Biochemist: The target is the putative DNA polymerase III chi subunit HolC from Betaproteobacteria.

Target sequence: MSEVVFHTGIAEPLGFACRMLRKAYRQGARVVVTAPASTLVALDRALWTFDERDFVPHLRVSAANAGTAQAARTPIWLVDGEPPADAPDILLNLGGEVPASAARFSRVIEIVGDTPDEAGAARERWRTWKAHGMVPTHHSAAKN

Starting antibody Fv, numbered sequentially along each chain: VH: QVQLLESGAELARPGASVKLSCKASGYTFTLSANQWVRQRPGQGLEWIGAIAAWSDQERYSQKFKGKATLTADTSSSTASMQLSSLASEDSAVYYCARSHEEERYWGQGTSVTVSS VL: DIQMTQSPSSLSASLGGKVTITCKANQDISYYLAWYQHKPGKGPRLLIYYAHNKASGISSRFSGSGSGRDYSFSISNLEPEDAATYYCLQYSGGQKTFGGGTKLEIK

Structure prediction before any mutation:
């Protein structure tokens, strides 16, 4: 039974995601990120230079380029919509819809901003993750 | 251990172009971004731009758009900067920089002198 | 491009003293600010990143603080080796901007 962890009350979701992705990359993990298209554009820019000391390698991936050597060696995939079949099995969701392939992920991280609209959308995703047989849990960053 | 090997000093005439290179050695090449900074005599540091070797994404300060062109070759771990239409104000020391695993590595600087 | 205003442009201070340097951005940079030390003949040296985190191997005498648009950098218990030019650098987006620099002399 796979775990879904919700990080809620996040004042700066892009910065939080960048820090989590850097940690994952340095630990040798591979992660697929899902988000709305405009959020992916902003995240791509943020990953580029958010840490003066480092760069987090990432690539926008779709079904058209998922089988390439470049995609295979890139630890962080940015995906608009449904992740390709060969995507990493750790999912970081930054406000995107729950993928139809939800049950395939061994670990899911949900990052939720601190607005009421984001909280409401996250509650709907919580129900959807449960419907796919996943086990959602909660971690509120507001208490830090 | 990462080392950045910058190309040698350049002497150029106004209107010419030069290409500076910055080659990484050691175990950390291929998954980094390379940045370029200059310092003109008696002036402060100026950020020129950066390039990510993976995506060929480039970023430039507005002052250097059209002046500097950055490229990266992941197979040789070499970042390059071409400076075009050189003028006397382009005389400076040019530094390359590279970040890896929470460390920032700097080249020793390449002097470019533009004189008639 | 984001613009940075660094103050003062120069200062002198005594051994063992403390100095504070400021940088102001023309928009919110959300802690994405670094502080560099630069000495002639060497590449710049990163001291502080993310406004307040010391880089590896950097003395506790160096500190940074601030938020939004307004950031400060301090050196306590000044030593002769602290004579250098100090720069802030914003890195909140795809473009970076150095402040104008502060030349520190130790009397």
């Amino acid at each position: 039974m796979s775990e879904v962890v919700f990080h809620t009350g996040i004042a700066e979701p892009l910065g939080f995601a960048c820090r989590m992705l850097r940690k994952a990359y340095r630990q040798g993990a591979r992660v697929v990120v899902t988000a709305p298209a405009s959020t992916l554009v902003a995240l791509d820019r943020a990953l580029w230079t958010f840490d003066e000391r480092d760069f987090v390698p990432h690539l926008r991936v779709s079904a058209a380029n998922a089988g390439t050597a470049q995609a295979a060696r890139t630890p962080i995939w940015l995906v608009d919509g449904e992740p390709p079949a060969d995507a990493p099995d750790i999912l970081l969701n930054l406000g995107g819809e729950v993928p139809a392939s939800a049950a395939r992920f061994s670990r899911v991280i949900e990052i939720v901003g601190d607005t009421p609209d984001e909280a409401g959308a996250a509650r709907e995703r919580w129900r959807t993750w449960k419907a796919h047989g996943m086990v959602p849990t909660h971690h509120s960053a507001a208490k830090n | 251990q990462v080392q950045l090997l910058e190309s040698g000093a350049e002497l150029a005439r106004p209107g010419a172009s030069v290409k500076l290179s910055c080659k990484a050695s050691g175990y950390t090449f291929t998954l980094s971004a390379n940045q370029w900074v200059r310092q003109r005599p008696g002036q402060g540091l100026e950020w020129i731009g950066a390039i990510a070797a993976w995506s060929d994404q480039e970023r430039y300060s507005q002052k250097f758009k059209g002046k500097a062109t950055l490229t990266a070759d992941t197979s040789s771990s070499t970042a390059s900067m071409q400076l075009s239409s050189l003028a006397s104000e382009d005389s400076a020391v040019y530094y390359c920089a590279r970040s890896h695993e929470e460390e920032r590595y700097w080249g020793q600087g390449t002097s470019v002198t533009v004189s008639s | 491009d984001i613009q940075m205003t660094q103050s003062p442009s120069s200062l002198s201070a005594s051994l063992g003293g403390k100095v504070t340097i400021t940088c102001k951005a023309n928009q919110d940079i959300s802690y994405y600010l670094a502080w560099y030390q630069h000495k002639p003949g060497k590449g710049p040296r990163l001291l502080i990143y993310y406004a307040h985190n010391k880089a590896s191997g950097i003395s506790s005498r160096f500190s940074g603080s601030g938020s939004g648009r307004d950031y400060s950098f301090s050196i306590s218990n000044l030593e002769p080796e602290d004579a250098a030019t100090y720069y802030c650098l914003q890195y909140s987006g795809g473009q970076k901007t150095f402040g104008g620099g502060t030349k520190l002399e130790i009397k």

Structural biologist: The structures and binding effects discussed here may be plausible, but they are computed, not measured.

Biochemist: The first design has S to Y at position L:92. What happens?

Structural biologist: L:S92, in CDR-L3, has no stable target contact. The mutation is computed to be strongly favorable and is kept. The tyrosine only grazes target T49, which hardly explains the gain. Adjustments elsewhere may matter: H:W54 now lies against target F55 and T74, and H:E102 gains a backbone hydrogen bond with R53. Residues without H: or L: always belong to the target.

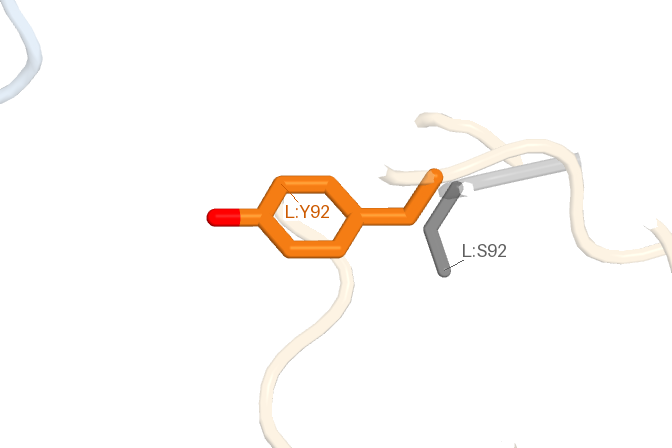
S to Y at L:92, with the old side chain gray and the new one orange; target residues, blue in these close-ups, are too distant to appear. These views use one predicted model apiece and draw its polar contacts as dashes; the description keeps to bonds found in a majority of the models.

Biochemist: What about E to R at position H:101, in CDR-H3?

Structural biologist: The glutamate only brushes R53 and D54. Against the best design so far, this is computed to be unfavorable. The arginine's backbone hydrogen-bonds to D54, but it forms no salt bridge. Neighboring H:E102 loses a hydrogen bond to R53 and sits near the like charge of D51, so the loop may be less well seated.

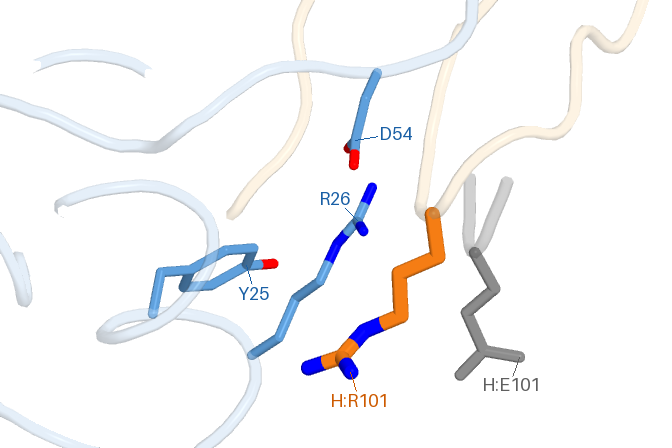
E to R at H:101, with target Y25, R26 and D54.

Biochemist: Suppose we combine L to G at H:31, Y to T at L:49 and K to R at L:96.

Structural biologist: H:L31 rests on P57, framework L:Y49 lies against R53 and hydrogen-bonds to it, and L:K96 touches T49 and forms a salt bridge with E52. The combination is computed to be strongly unfavorable. The pose shifts, the glycine's backbone bonds to Y25, and the arginine reaches F55 and the backbones of W48 and E52. Losing both the tyrosine's hold on R53 and the lysine's salt bridge is a plausible cause.

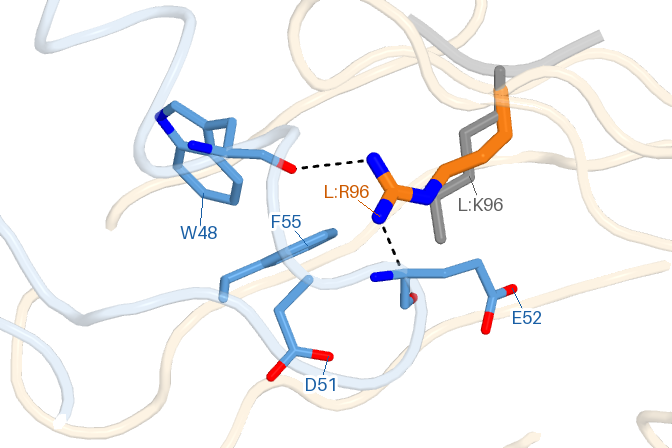
K to R at L:96, the old binder overlaid on the new pose, with target W48, D51, E52 and F55.

Biochemist: And Q to E at position H:57?

Structural biologist: This CDR-H2 glutamine leans on W48. Though similar in shape, glutamate is computed to be very unfavorable. It keeps that contact and adds a hydrogen bond to W48, but brings a negative charge close to D44. Repulsion probably outweighs the new bond.

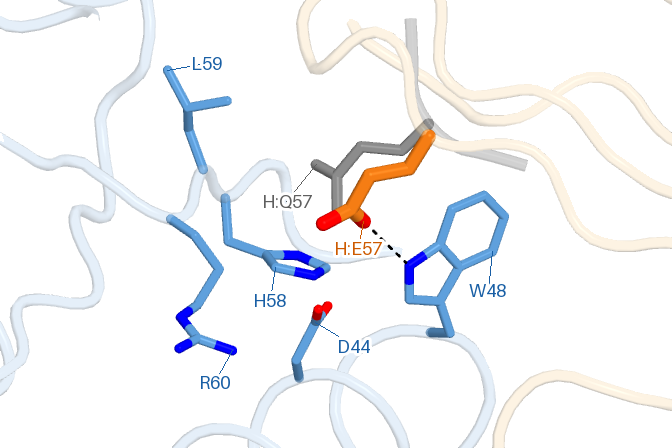
Q to E at H:57, with target D44, W48 and H58.

Biochemist: How do S to N at H:99, Y to W at L:49 and L to F at L:89 fare?

Structural biologist: H:S99 bonds to the E52 backbone and touches R53 and D54, L:Y49 holds R53, and L:L89 skims E52. These mutations are computed to be highly unfavorable, and no reliable pose emerges. All three enlarge side chains around the same target loop, so crowding is possible.

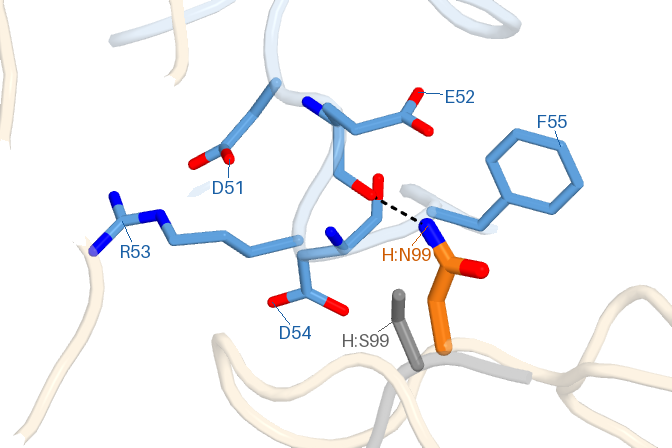
S to N at H:99, with target E52, R53 and D54.

Biochemist: Next come L to G at H:31, S to A at H:99, E to D at H:102 and G to L at L:94.

Structural biologist: H:L31 touches P57, H:S99 meets E52 through D54, and H:E102 forms salt bridges with R26 and R53. The L:G94 backbone bonds to R45 and T49. The set is computed to be favorable, and all four carry forward. Aspartate keeps both salt bridges despite nearby D51 and D54, alanine fits against R53, D54 and F55, and glycine makes only faint contacts. L:L94 meets W48, while H:D56 gains bonds to Q70 and R73. Extra nonpolar contact with the two aromatic rings may help, but no mutation can be credited alone.

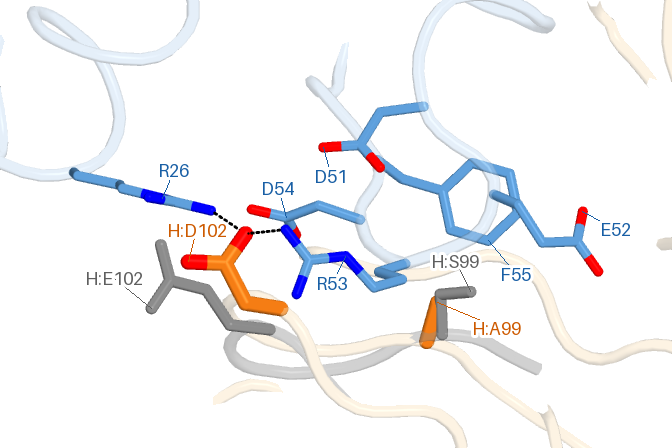
E to D at H:102 and S to A at H:99, with target R26, R53, D54 and F55.

Biochemist: From there, take G to I at H:31, S to A at H:55, D to A at H:56 and Y to W at L:91.

Structural biologist: H:G31 and H:S55 make only slight contacts, H:D56 bonds to Q70 and R73, and L:Y91 sits against E52. The result is computed to be strongly unfavorable, with no dependable placement of the antibody. Alanine cannot replace the aspartate's salt bridge, and tryptophan might crowd E52, but these remain guesses.

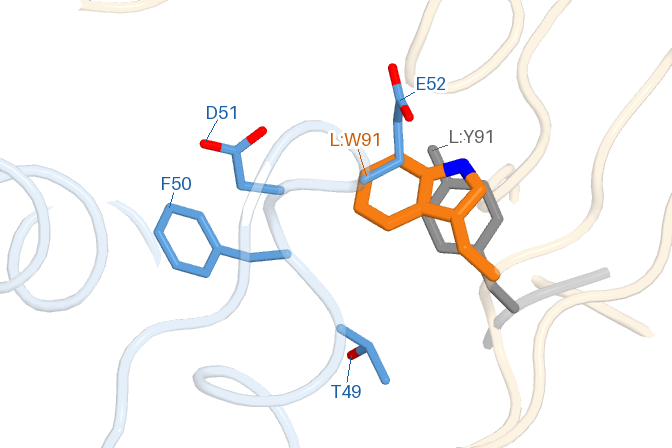
Y to W at L:91, with target F50, D51 and E52.

Biochemist: What of S to G at H:32, A to H at H:99, E to D at H:101 and Y to R at L:92?

Structural biologist: H:S32 grazes F55, and H:A99 nestles against R53 through F55. The backbones of H:E101 and L:Y92 bond to D54 and R45, respectively. Together the mutations are computed to be very unfavorable. Histidine bonds to the E52 backbone, yet three other CDR-H3 hydrogen bonds disappear, perhaps because its bulk displaces the loop. H:D101 also sits near the like charge of D54, and L:R92 loses the bond to R45.

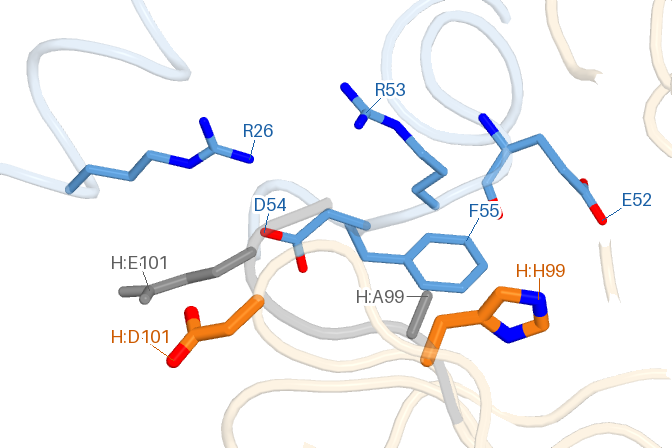
A to H at H:99 and E to D at H:101, with target E52, R53, D54 and F55.

Biochemist: Consider A to L at H:33, L to P at L:89 and L to Q at L:94.

Structural biologist: H:A33 touches F55, L:L89 lightly meets E52, and L:L94 rests on W48. This design is computed to be unfavorable. The new leucine reaches both W48 and F55, but proline has no stable contact, glutamine moves to R45, and H:D56 loses its bonds to Q70 and R73. Those losses may outweigh the leucine's added contact.

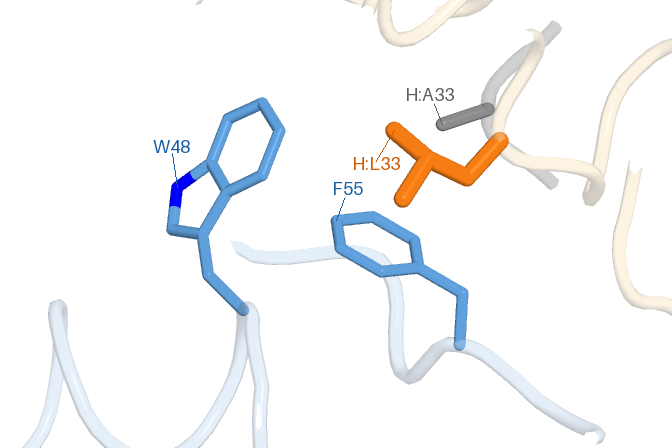
A to L at H:33, with target W48 and F55.

Biochemist: What does E to L at position H:103 do alone?

Structural biologist: The glutamate meets the target through a backbone-to-backbone hydrogen bond with R53. Its replacement is computed to be highly unfavorable, leaving the pose uncertain. Leucine could make the same bond, so the contacts don't explain this. Perhaps glutamate supports the loop's shape.

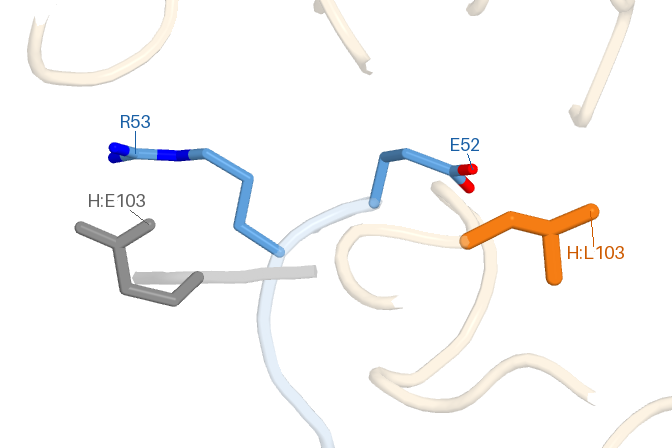
E to L at H:103, the variant overlaid on the earlier pose, with target E52 and R53.

Biochemist: Now take W to F at H:54, D to W at H:102, E to Y at H:103 and A to R at L:34.

Structural biologist: H:W54 spans F55, P57, H58 and T74. H:D102 pairs with R26 and R53, H:E103 bonds to the R53 backbone, and L:A34 just reaches E52. These are computed to be strongly unfavorable, and no trustworthy complex results. Swapping two acids for bulky aromatics beside the target's arginines is a likely contributor.

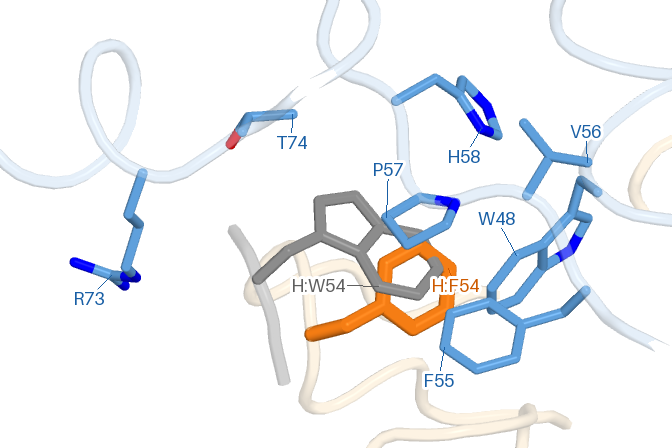
W to F at H:54, with target F55, P57, H58 and T74.

Biochemist: How about Q to Y at H:57, E to K at H:101, R to N at H:104 and L to N at L:89?

Structural biologist: H:Q57 and L:L89 make marginal contacts, the H:E101 backbone bonds to D54, and H:R104 forms a salt bridge with E52. The outcome is computed to be very unfavorable. The antibody binds in a different predicted pose, with tyrosine against L14, R45 and A46, and H:K101 and H:N104 bonding to R53. Losing the charge pair with E52 may help unseat it.

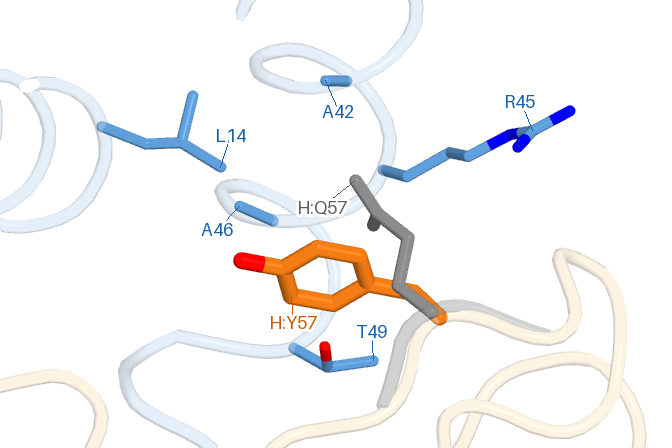
Q to Y at H:57, the old binder overlaid on the new pose, with target L14, R45 and A46.

Biochemist: And H to Q at position H:100?

Structural biologist: The histidine has only glancing contact with R53 and D54. Glutamine is computed to be favorable and joins the best design so far. Its backbone bonds to that of R53, while H:D102 gives up a bond to the same residue. That exchange leaves the gain unclear, though a more flexible side chain may let the loop settle.

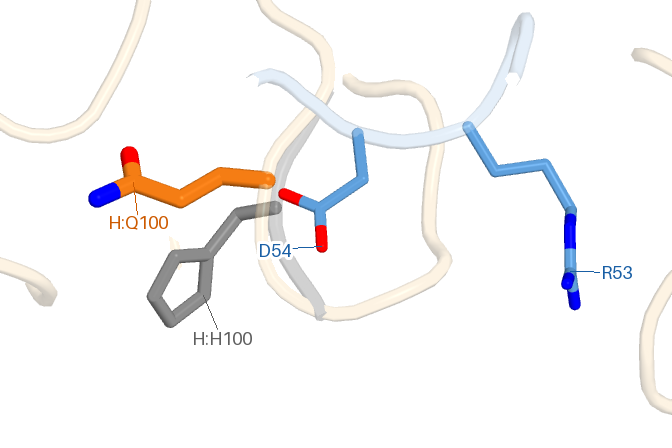
H to Q at H:100, with target R53 and D54.

Biochemist: What follows from A to L at H:33, W to N at H:54 and R to K at H:104?

Structural biologist: H:A33 touches F55, H:W54 covers a patch including W48, F55 and P57, and H:R104 pairs with E52. The trio is computed to be favorable and is retained. Leucine contacts W48 and F55, asparagine keeps P57 and the bonds to H58 and R73 while adding one to T74, and lysine preserves the salt bridge. Leucine may take over the tryptophan's aromatic contacts. It also appeared in an unfavorable design, so context seems to matter.

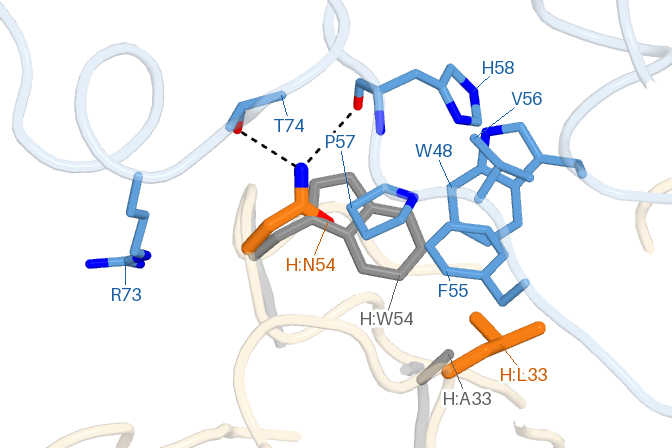
W to N at H:54 and A to L at H:33, with target W48, F55, P57, H58 and T74.

Biochemist: Then there are S to V at H:32, D to E at H:102 and Y to D at L:92.

Structural biologist: H:S32 skims F55, H:D102 bridges R26 and R53, and the L:Y92 backbone bonds to R45. The changes are computed to be unfavorable. Valine adds little, glutamate trades the R26 salt bridge for one with R22, and aspartate pairs with R45. That extra charge pair may not compensate for removing a tyrosine that was favorable alone.

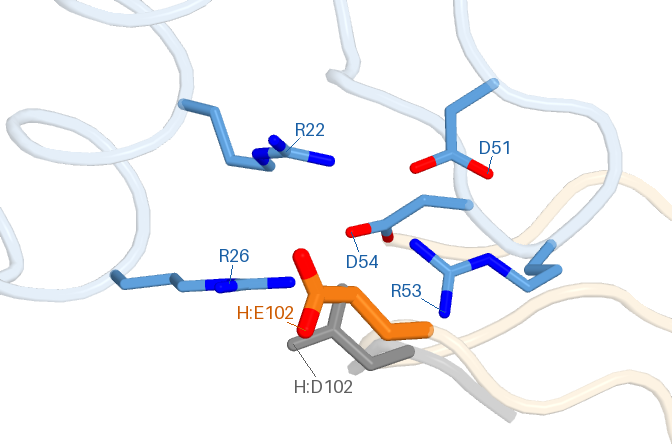
D to E at H:102, with target R22, R26 and R53.

Biochemist: What about T to V at H:30, N to D at H:54 and Y to L at L:91?

Structural biologist: H:T30 brushes P57 and R73, H:N54 bonds to H58, R73 and T74, and L:Y91 lies against E52. This is computed to be strongly unfavorable. Valine loses contact, leucine still meets E52, and aspartate drops the bonds to H58 and T74. Unlike asparagine, its side chain cannot donate a hydrogen bond, which may account for part of the loss.

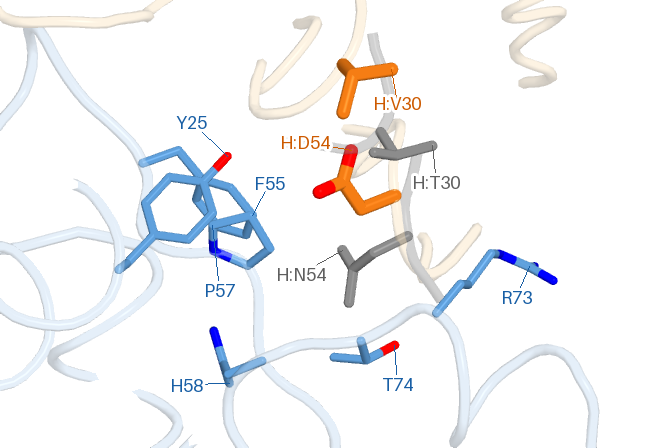
N to D at H:54 and T to V at H:30, with target P57, H58, R73 and T74.

Biochemist: And G to L at H:31, S to G at H:32 and D to E at H:102?

Structural biologist: The first two touch the target only lightly, while H:D102 pairs with both arginines. The effect is computed to be roughly neutral, so these are not kept. Leucine gains contacts with Y25, P57 and P75, while glutamate keeps the R26 salt bridge but loses the one with R53. These may cancel out.

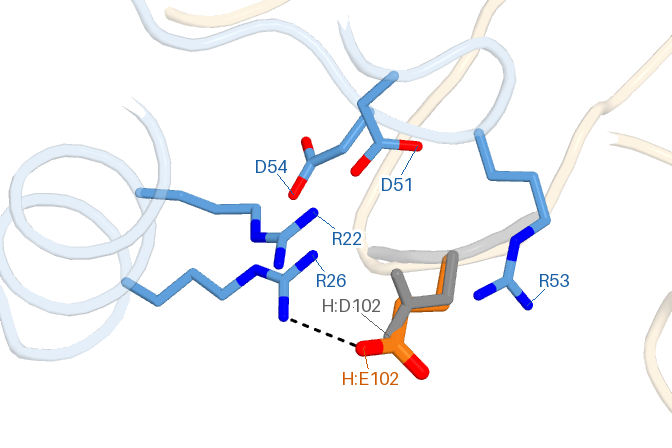
D to E at H:102, with target R22, R26 and R53.

Biochemist: Which design is best overall?

Structural biologist: The one carrying G31, L33, N54, A99, Q100, D102 and K104 in the heavy chain, and Y92 and L94 in the light chain. Relative to the start, it is computed to be strongly favorable, with a confidently predicted interface.

Its sequence: VH: QVQLLESGAELARPGASVKLSCKASGYTFTGSLNQWVRQRPGQGLEWIGAIAANSDQERYSQKFKGKATLTADTSSSTASMQLSSLASEDSAVYYCARAQEDEKYWGQGTSVTVSS VL: DIQMTQSPSSLSASLGGKVTITCKANQDISYYLAWYQHKPGKGPRLLIYYAHNKASGISSRFSGSGSGRDYSFSISNLEPEDAATYYCLQYYGLQKTFGGGTKLEIK

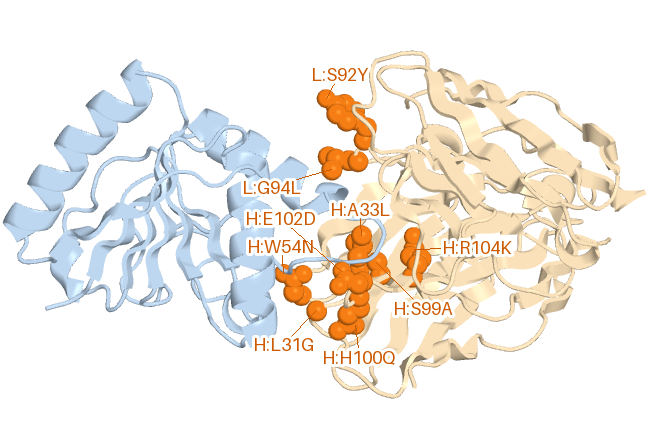
The final complex, with the target pale blue, the binder pale orange and side chains that differ from the start as orange spheres.

Biochemist: So what does this target want from a binder?

Structural biologist: The predictions favor a close fit around its E52 to F55 loop. E52 takes positive partners at H:104 and L:96 and a hydrogen bond from L:Y36. R53 takes L:Y49 and the CDR-H3 backbone, and shares an acid at H:102 with R26. A small residue suits H:99. W48 and F55 favor nonpolar contacts from H:L33, H:A52 and, for W48, L:L94. Further along, H:N54 supplies hydrogen bonds to H58 and T74, and H:D56 pairs with R73. Many of these preferences are inferred from contacts and grouped mutations.

Single mutations give the clearest guidance: the predictions favor tyrosine at L:92 and glutamine at H:100, and argue against arginine at H:101, leucine at H:103 and an acid at H:57, beside D44. More tentatively, they discourage added bulk around E52 and R53.